# Reading a nanobody interface, mutation by mutation

The starting design is a nanobody modelled against a nuclear transport factor 2 family protein from Micrococcaceae. Every structure and binding effect described here is predicted rather than measured.

Target: MDEENKDVIRRVYDLLAEGKLAEVMELFAPDAVWSMPGQNALTGEWRGRDAIMNELLPKIAEFSGSTFRATLIDVADGGEHSFALRRSQAERDGQSIDYLLCDVLRIEDGLIRSIQTYPWDARAQDAFWR

Starting nanobody: QVQLQESGGGLVQAGGSLRLSCTVSGRPYKGSLLGWFRQAAGKGREFVAAMGLSSDRAYHTDSVKGRFTISKDSAKNTMYLQMNSLKPEDTAVYYCAHFIALNGNFKPESVDNWGQGTQVTVSS

Co-folded model of the target and the binder:
Amino acid sequence: MDEENKDVIRRVYDLLAEGKLAEVMELFAPDAVWSMPGQNALTGEWRGRDAIMNELLPKIAEFSGSTFRATLIDVADGGEHSFALRRSQAERDGQSIDYLLCDVLRIEDGLIRSIQTYPWDARAQDAFWR
Amino acid sequence: QVQLQESGGGLVQAGGSLRLSCTVSGRPYKGSLLGWFRQAAGKGREFVAAMGLSSDRAYHTDSVKGRFTISKDSAKNTMYLQMNSLKPEDTAVYYCAHFIALNGNFKPESVDNWGQGTQVTVSS
Repeated sequence: MDEENKDVIRRVYDLLAEGKLAEVMELFAPDAVWSMPGQNALTGEWRGRDAIMNELLPKIAEFSGSTFRATLIDVADGGEHSFALRRSQAERDGQSIDYLLCDVLRIEDGLIRSIQTYPWDARAQDAFWR
Repeated sequence: QVQLQESGGGLVQAGGSLRLSCTVSGRPYKGSLLGWFRQAAGKGREFVAAMGLSSDRAYHTDSVKGRFTISKDSAKNTMYLQMNSLKPEDTAVYYCAHFIALNGNFKPESVDNWGQGTQVTVSS
């Protein structure tokens, strides 16, 4: 159980590194919700696998000119919630970001049900993704 | 459902030029890329060039920079690849592709929709 949830998270990042976005989305429940904080273009609750794949991810790609990278640093599982520490890097119009985030996830039956994202540097995130 | 139709392939002598066209229909994703991959005989598909559907950003693999130029005509939903100074090494089937790239990694595994392909043959 504990290792199973952490392995789901590790597999997401393995597939993401290989560019296999469709396979990443298969690890999400059809009704999964990704909550993005702040006051920027990514902000809001992206409800459903389809919204994440067809709206959120393309917006990240376009705004960053396809330079966005997420690197998994560490994972933990507390039973009801899992936690992923990640580094996010991107470039846009001569500016760049490089900061840590913590995602708080609910994973049930090997599928991600929800993610809430907590950036270390919320001001940098708002400014870059405006 | 996104549909892609390529045209413009053919036989050309080394040093020559060709222009490939790709017309897109259906409802492509906002922020996606339209571009070109190629497959030489006995090889996997490799990235050549791409351009944002909603942006002016263009991407080219190193081996074609300065020789190939990608462009678009949004009114006609058409993407072009102008191929100049062609070399025998450019011989391949060229596939139009619709995809999203997050990490600057333009791999065929990220492609959502492929065209049927058009043959480009460069003779010495």

Numbering runs sequentially along each chain, without an antibody scheme. CDR3 makes most of the contacts: its Ile100 and Leu102 rest on a helical target surface including Leu21, Leu57 and Pro58, while its backbone hydrogen-bonds to the target's Ser66–Phe68 loop. CDR1's Tyr29 hydrogen-bonds to target Asn54. In CDR2, Tyr59 meets target Gly65, and Arg57 forms a salt bridge with target Asp93. All mutations are in the nanobody.

## 1. Lys30→Ser + Leu102→Phe + Ser110→Val

Problem: What do one CDR1 and two CDR3 mutations do together?

Solution: The variant is predicted to bind more tightly and becomes the best design so far. Phe102 keeps leucine's contacts with target Leu21, Leu57, Ile60 and Ala61, trading a backbone hydrogen bond to Phe68 for packing against it. Val110 settles against target Gly19, which serine only grazed, and position 30 still just brushes Glu62. The binder's Asn103 gains a backbone hydrogen bond to Ser66. Fuller nonpolar packing may help, but no mutation can be credited individually.

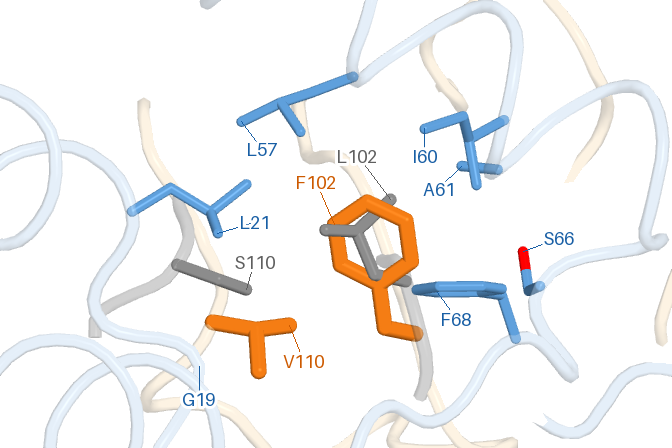
Leu102→Phe and Ser110→Val, old side chains gray and new ones orange, with target residues including Gly19, Leu21 and Phe68 in blue. These views use one predicted model apiece and draw its polar contacts as dashes; the discussion ignores those that don't recur across predictions.

## 2. Gly31→Ser

Problem: Is there room for a small side chain here in CDR1?

Solution: Serine is predicted to be deleterious. Glycine lightly touches target Pro58 and Glu62, while the variant cannot be placed reliably. Space may be tight, or the loop may need glycine's flexibility.

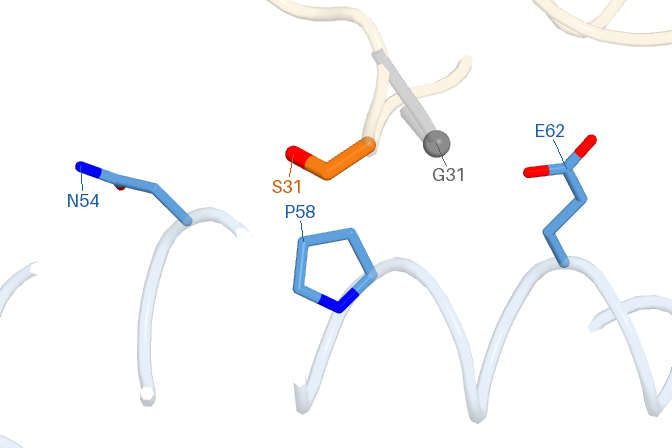
Gly31→Ser laid onto the earlier design's pose, near target Asn54, Pro58 and Glu62.

## 3. Tyr29→Thr

Problem: What happens when this CDR1 aromatic shrinks?

Solution: The variant scores below the best design so far. Tyrosine lies against target Met53 and Asn54 in this background. Those contacts may matter, but the threonine model is too uncertain to tell.

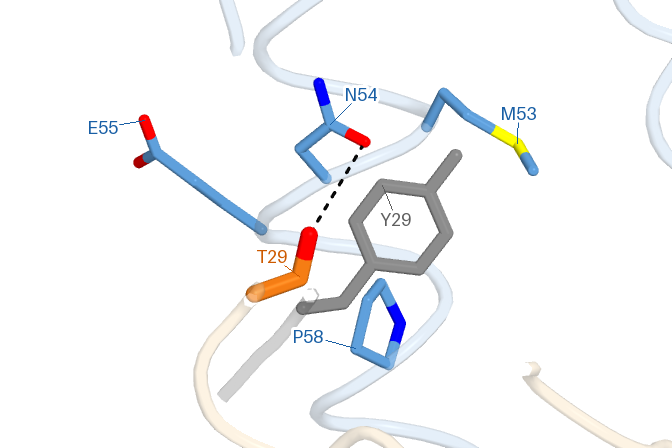
Tyr29→Thr with target Met53, Asn54 and Pro58.

## 4. Ala101→Leu + Asn103→Thr + Glu109→Asp

Problem: How does CDR3 respond to these three mutations?

Solution: The variant is predicted to bind far worse, and its placement is uncertain. Previously, Ala101 and Asn103 made backbone hydrogen bonds to the target's Ser66–Phe68 loop, and Glu109 skimmed Glu18 and Gly19. This variant alone cannot apportion the loss.

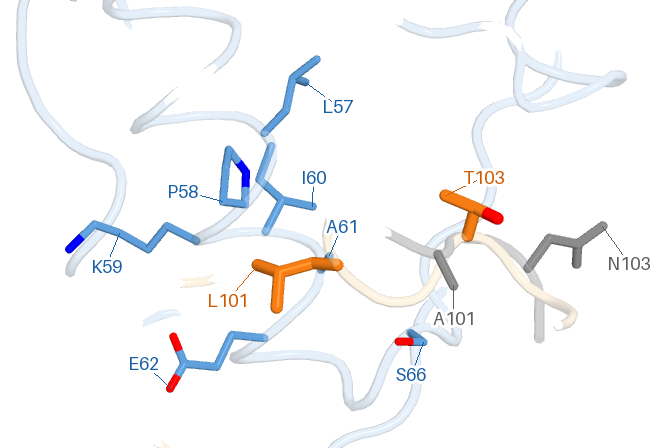
Ala101→Leu and Asn103→Thr laid onto the earlier design's pose, with target Leu57 through Glu62 and Ser66.

## 5. Gly104→Leu

Problem: What does a bulky side chain do at this CDR3 glycine?

Solution: Leucine is predicted to be beneficial and is carried forward. It preserves the backbone hydrogen bond to target Ser66 and adds packing against Ser66 and Thr67, plausibly covering surface that glycine left bare. Elsewhere, Phe102 reaches target Leu16, while Tyr29 stops packing against Met53, and Tyr59 against Gly65.

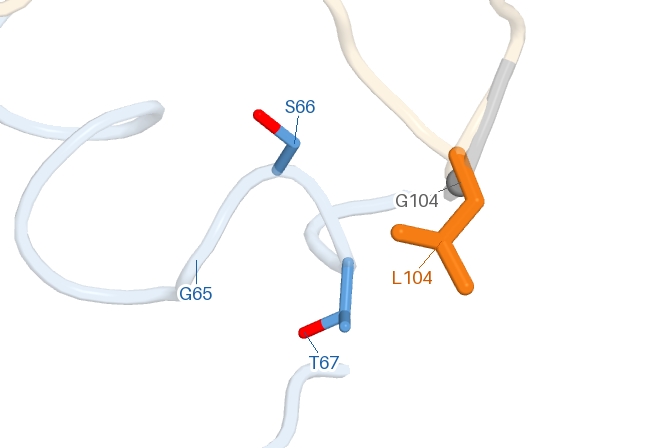
Gly104→Leu beside target Gly65, Ser66 and Thr67.

## 6. Tyr29→Thr + Ala101→Leu + Asn103→Thr

Problem: How does this combination fare with Leu104 present?

Solution: It is expected to be a much weaker binder. Beforehand, Tyr29 hydrogen-bonds to target Asn54 and touches Pro58, while Ala101 and Asn103 hold the target loop. No dependable pose shows which contacts survive.

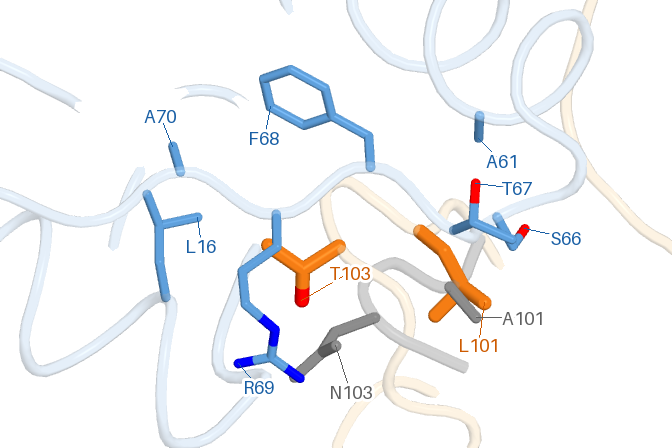
Ala101→Leu and Asn103→Thr near target Ala61 and Ser66 through Ala70.

## 7. Asn103→Thr

Problem: What does this mutation do alone?

Solution: It is predicted to be strongly deleterious, with no reliable pose. Asparagine packs against target Arg69 while its backbone bonds to Ser66 and Phe68. Threonine branches close to the backbone and may disturb that geometry. This mutation could suffice to explain variants 4 and 6.

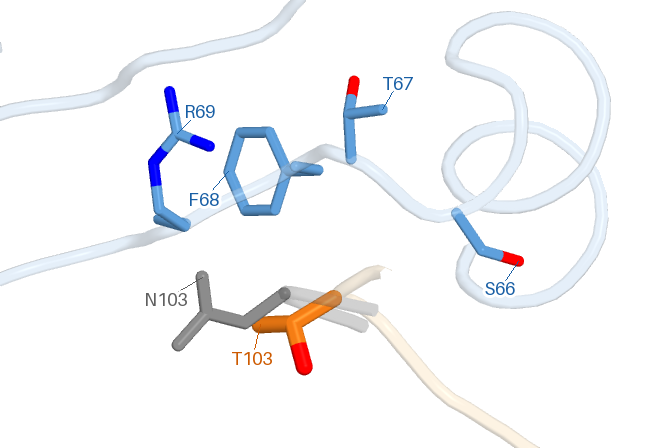
Asn103→Thr with target Ser66 through Arg69.

## 8. Asn105→Gly

Problem: Can this CDR3 side chain be removed?

Solution: The variant is predicted to bind much more weakly, and its pose is unresolved. Asparagine only grazes target Ala17, Glu18 and Gly19, so lost contacts explain little. Glycine may leave the loop too flexible.

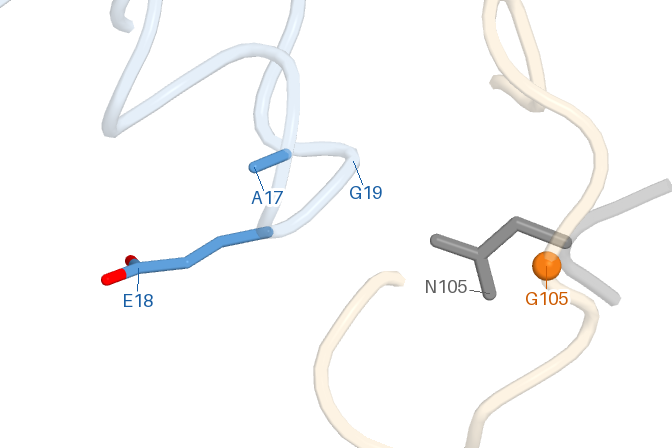
Asn105→Gly near target Ala17, Glu18 and Gly19.

## 9. Asn105→Thr

Problem: What about threonine at the same position?

Solution: It is predicted to be neutral, and Asn105 stays. Only a faint contact with target Glu18 remains. Together with the glycine result, this suggests that having a side chain matters more than having asparagine's amide.

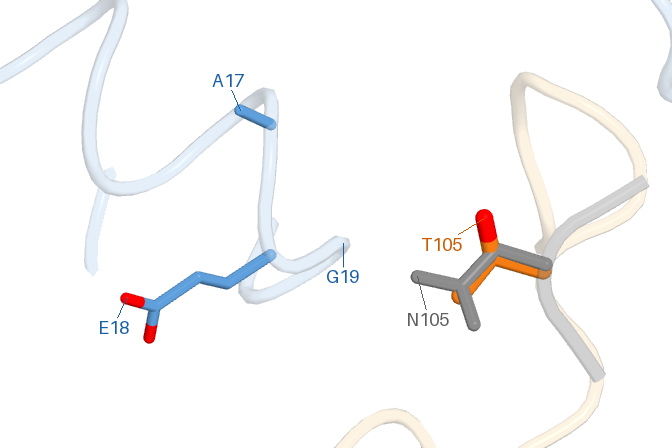
Asn105→Thr near target Ala17, Glu18 and Gly19.

## 10. Ser54→Gly

Problem: How does CDR2 respond to a glycine?

Solution: The variant scores level with the best design so far and is not kept. Both residues just brush target Glu62, suggesting that the hydroxyl contributes little. Phe102 loses its contact with target Leu16 at no evident cost.

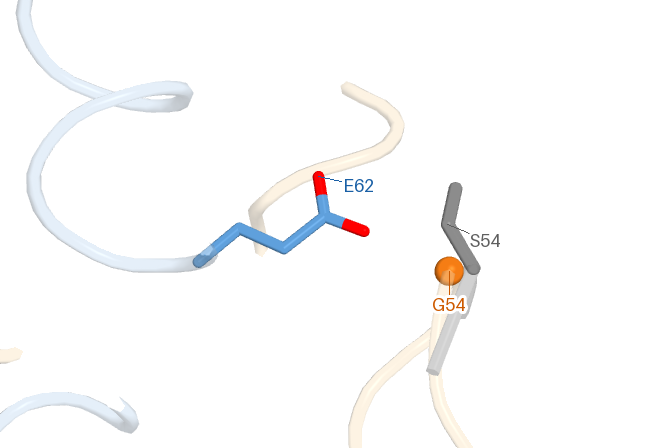
Ser54→Gly beside target Glu62.

## 11. Val110→Lys

Problem: What does a positive charge do here in CDR3?

Solution: Lysine is predicted to bind far worse, leaving no trustworthy pose. Valine sits against target Gly19, where the absence of a side chain allows close approach. A long, charged residue probably suits that spot poorly, despite nearby Glu18.

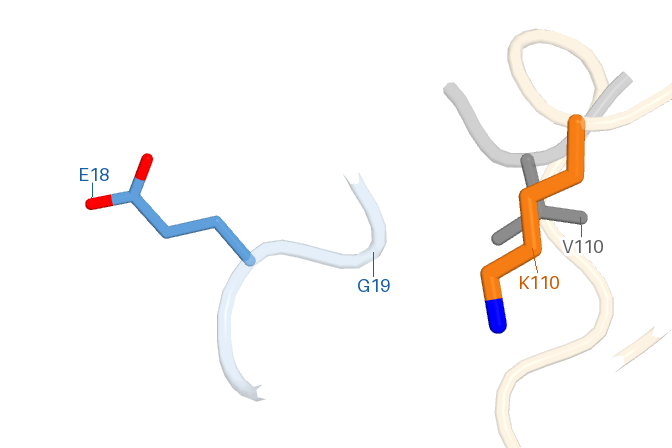
Val110→Lys near target Glu18 and Gly19.

## 12. Asn103→Trp

Problem: How does a large aromatic fare at this position?

Solution: The variant scores far below the best design so far. Yet tryptophan retains the backbone bonds to target Ser66 and Phe68 and the Arg69 contact, adding packing against Phe68 and Gln89. The contacts do not explain the loss. Since threonine also fares badly, asparagine's particular shape and polarity may matter.

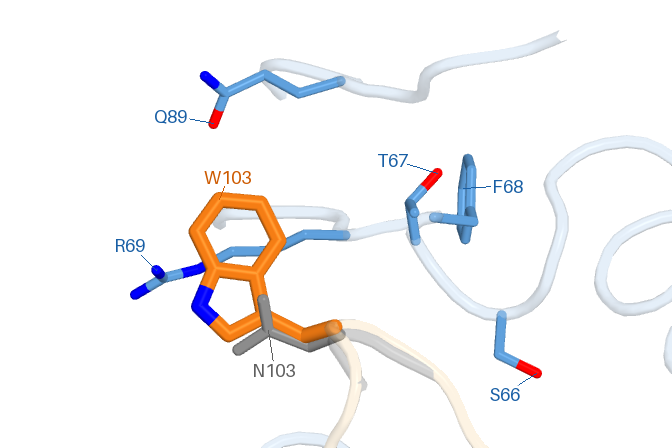
Asn103→Trp with target Phe68, Arg69 and Gln89.

## 13. Gly31→Thr

Problem: What does a branched residue do at this CDR1 glycine?

Solution: Threonine is predicted to be strongly deleterious, and the variant has no clear placement. Glycine lies just within reach of target Pro58, Ala61 and Glu62. As with serine, crowding or backbone strain is a plausible cause.

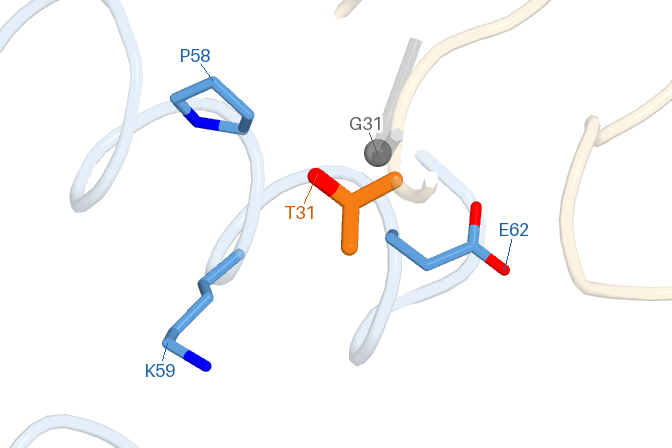
Gly31→Thr near target Pro58, Lys59 and Glu62.

## 14. Tyr29→Thr

Problem: What does this mutation do alone, now that Leu104 is present?

Solution: The variant is predicted to bind better and becomes the best design so far. Threonine keeps the packing against target Asn54 and Pro58, although the hydrogen bond to Asn54 disappears, as does Phe102's contact with Leu16. These contacts offer no clear reason for the gain. Only Leu104 distinguishes this from variant 3, so the effect appears to depend on background, perhaps because tyrosine had already lost its Met53 packing.

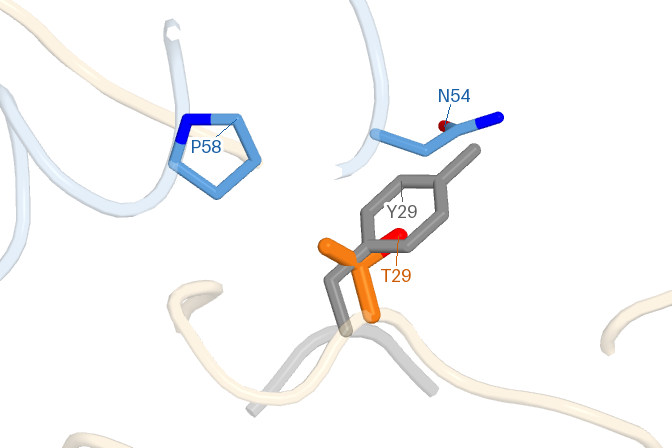
Tyr29→Thr beside target Asn54 and Pro58.

## 15. Asn103→Thr + Glu109→Asp + Asp112→Asn

Problem: How do these CDR3 mutations combine?

Solution: The variant is expected to be a far weaker binder, with an uncertain pose. Glu109 made only glancing contact with target Glu18 through Lys20, and Asp112 with Met53. Replacing Asn103 at the target loop is the likeliest cause, given variant 7.

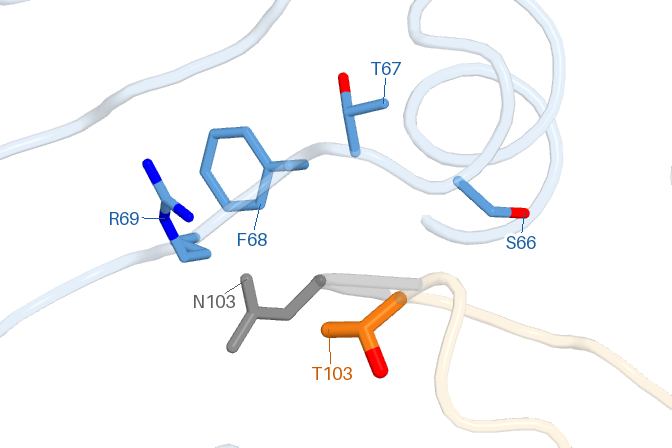
Asn103→Thr with target Ser66 through Arg69.

## 16. Ala101→Leu + Asn103→Thr + Asp112→Asn

Problem: And with Leu101 included instead of Asp109?

Solution: This variant is also predicted to bind much more weakly and cannot be placed confidently. Ala101's backbone bond to target Ser66 and Asp112's slight Met53 contact may be disturbed, but Thr103 again obscures their roles.

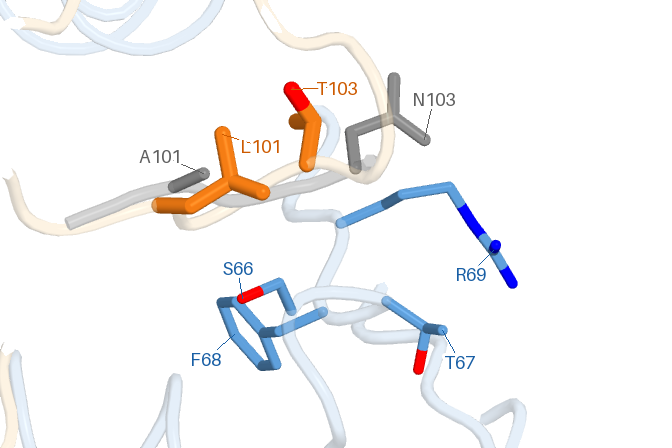
Ala101→Leu and Asn103→Thr with target Ser66 through Arg69.

## What this target wants

The best design overall is variant 14, carrying Tyr29→Thr + Lys30→Ser + Leu102→Phe + Gly104→Leu + Ser110→Val. It is predicted to bind far better than the start, with a confidently modelled interface.

Final nanobody: QVQLQESGGGLVQAGGSLRLSCTVSGRPTSGSLLGWFRQAAGKGREFVAAMGLSSDRAYHTDSVKGRFTISKDSAKNTMYLQMNSLKPEDTAVYYCAHFIAFNLNFKPEVVDNWGQGTQVTVSS

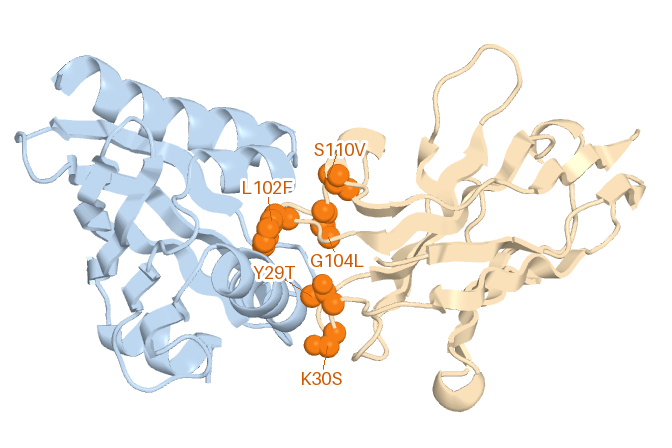
The final complex, target pale blue and binder pale orange, with side chains that differ from the start as orange spheres.

The predictions favor a CDR3 that combines nonpolar packing with backbone hydrogen bonds. Ile100 and Phe102 cover the target's hydrophobic helical surface, while Ala101, Asn103 and Leu104 bond to its Ser66–Phe68 loop. Leucine at 104 adds packing there, and compact, nonpolar Val110 suits target Gly19. In CDR2, Arg57's salt bridge to target Asp93 and Tyr59's hydrogen bond to Gly65 persist, though neither residue was varied.

The predictions also favor keeping glycine at binder position 31, asparagine at 103 and a modest polar side chain at 105, with threonine at 29 once Leu104 is present. They argue against serine or threonine at 31, threonine or tryptophan at 103, glycine at 105 and lysine at 110.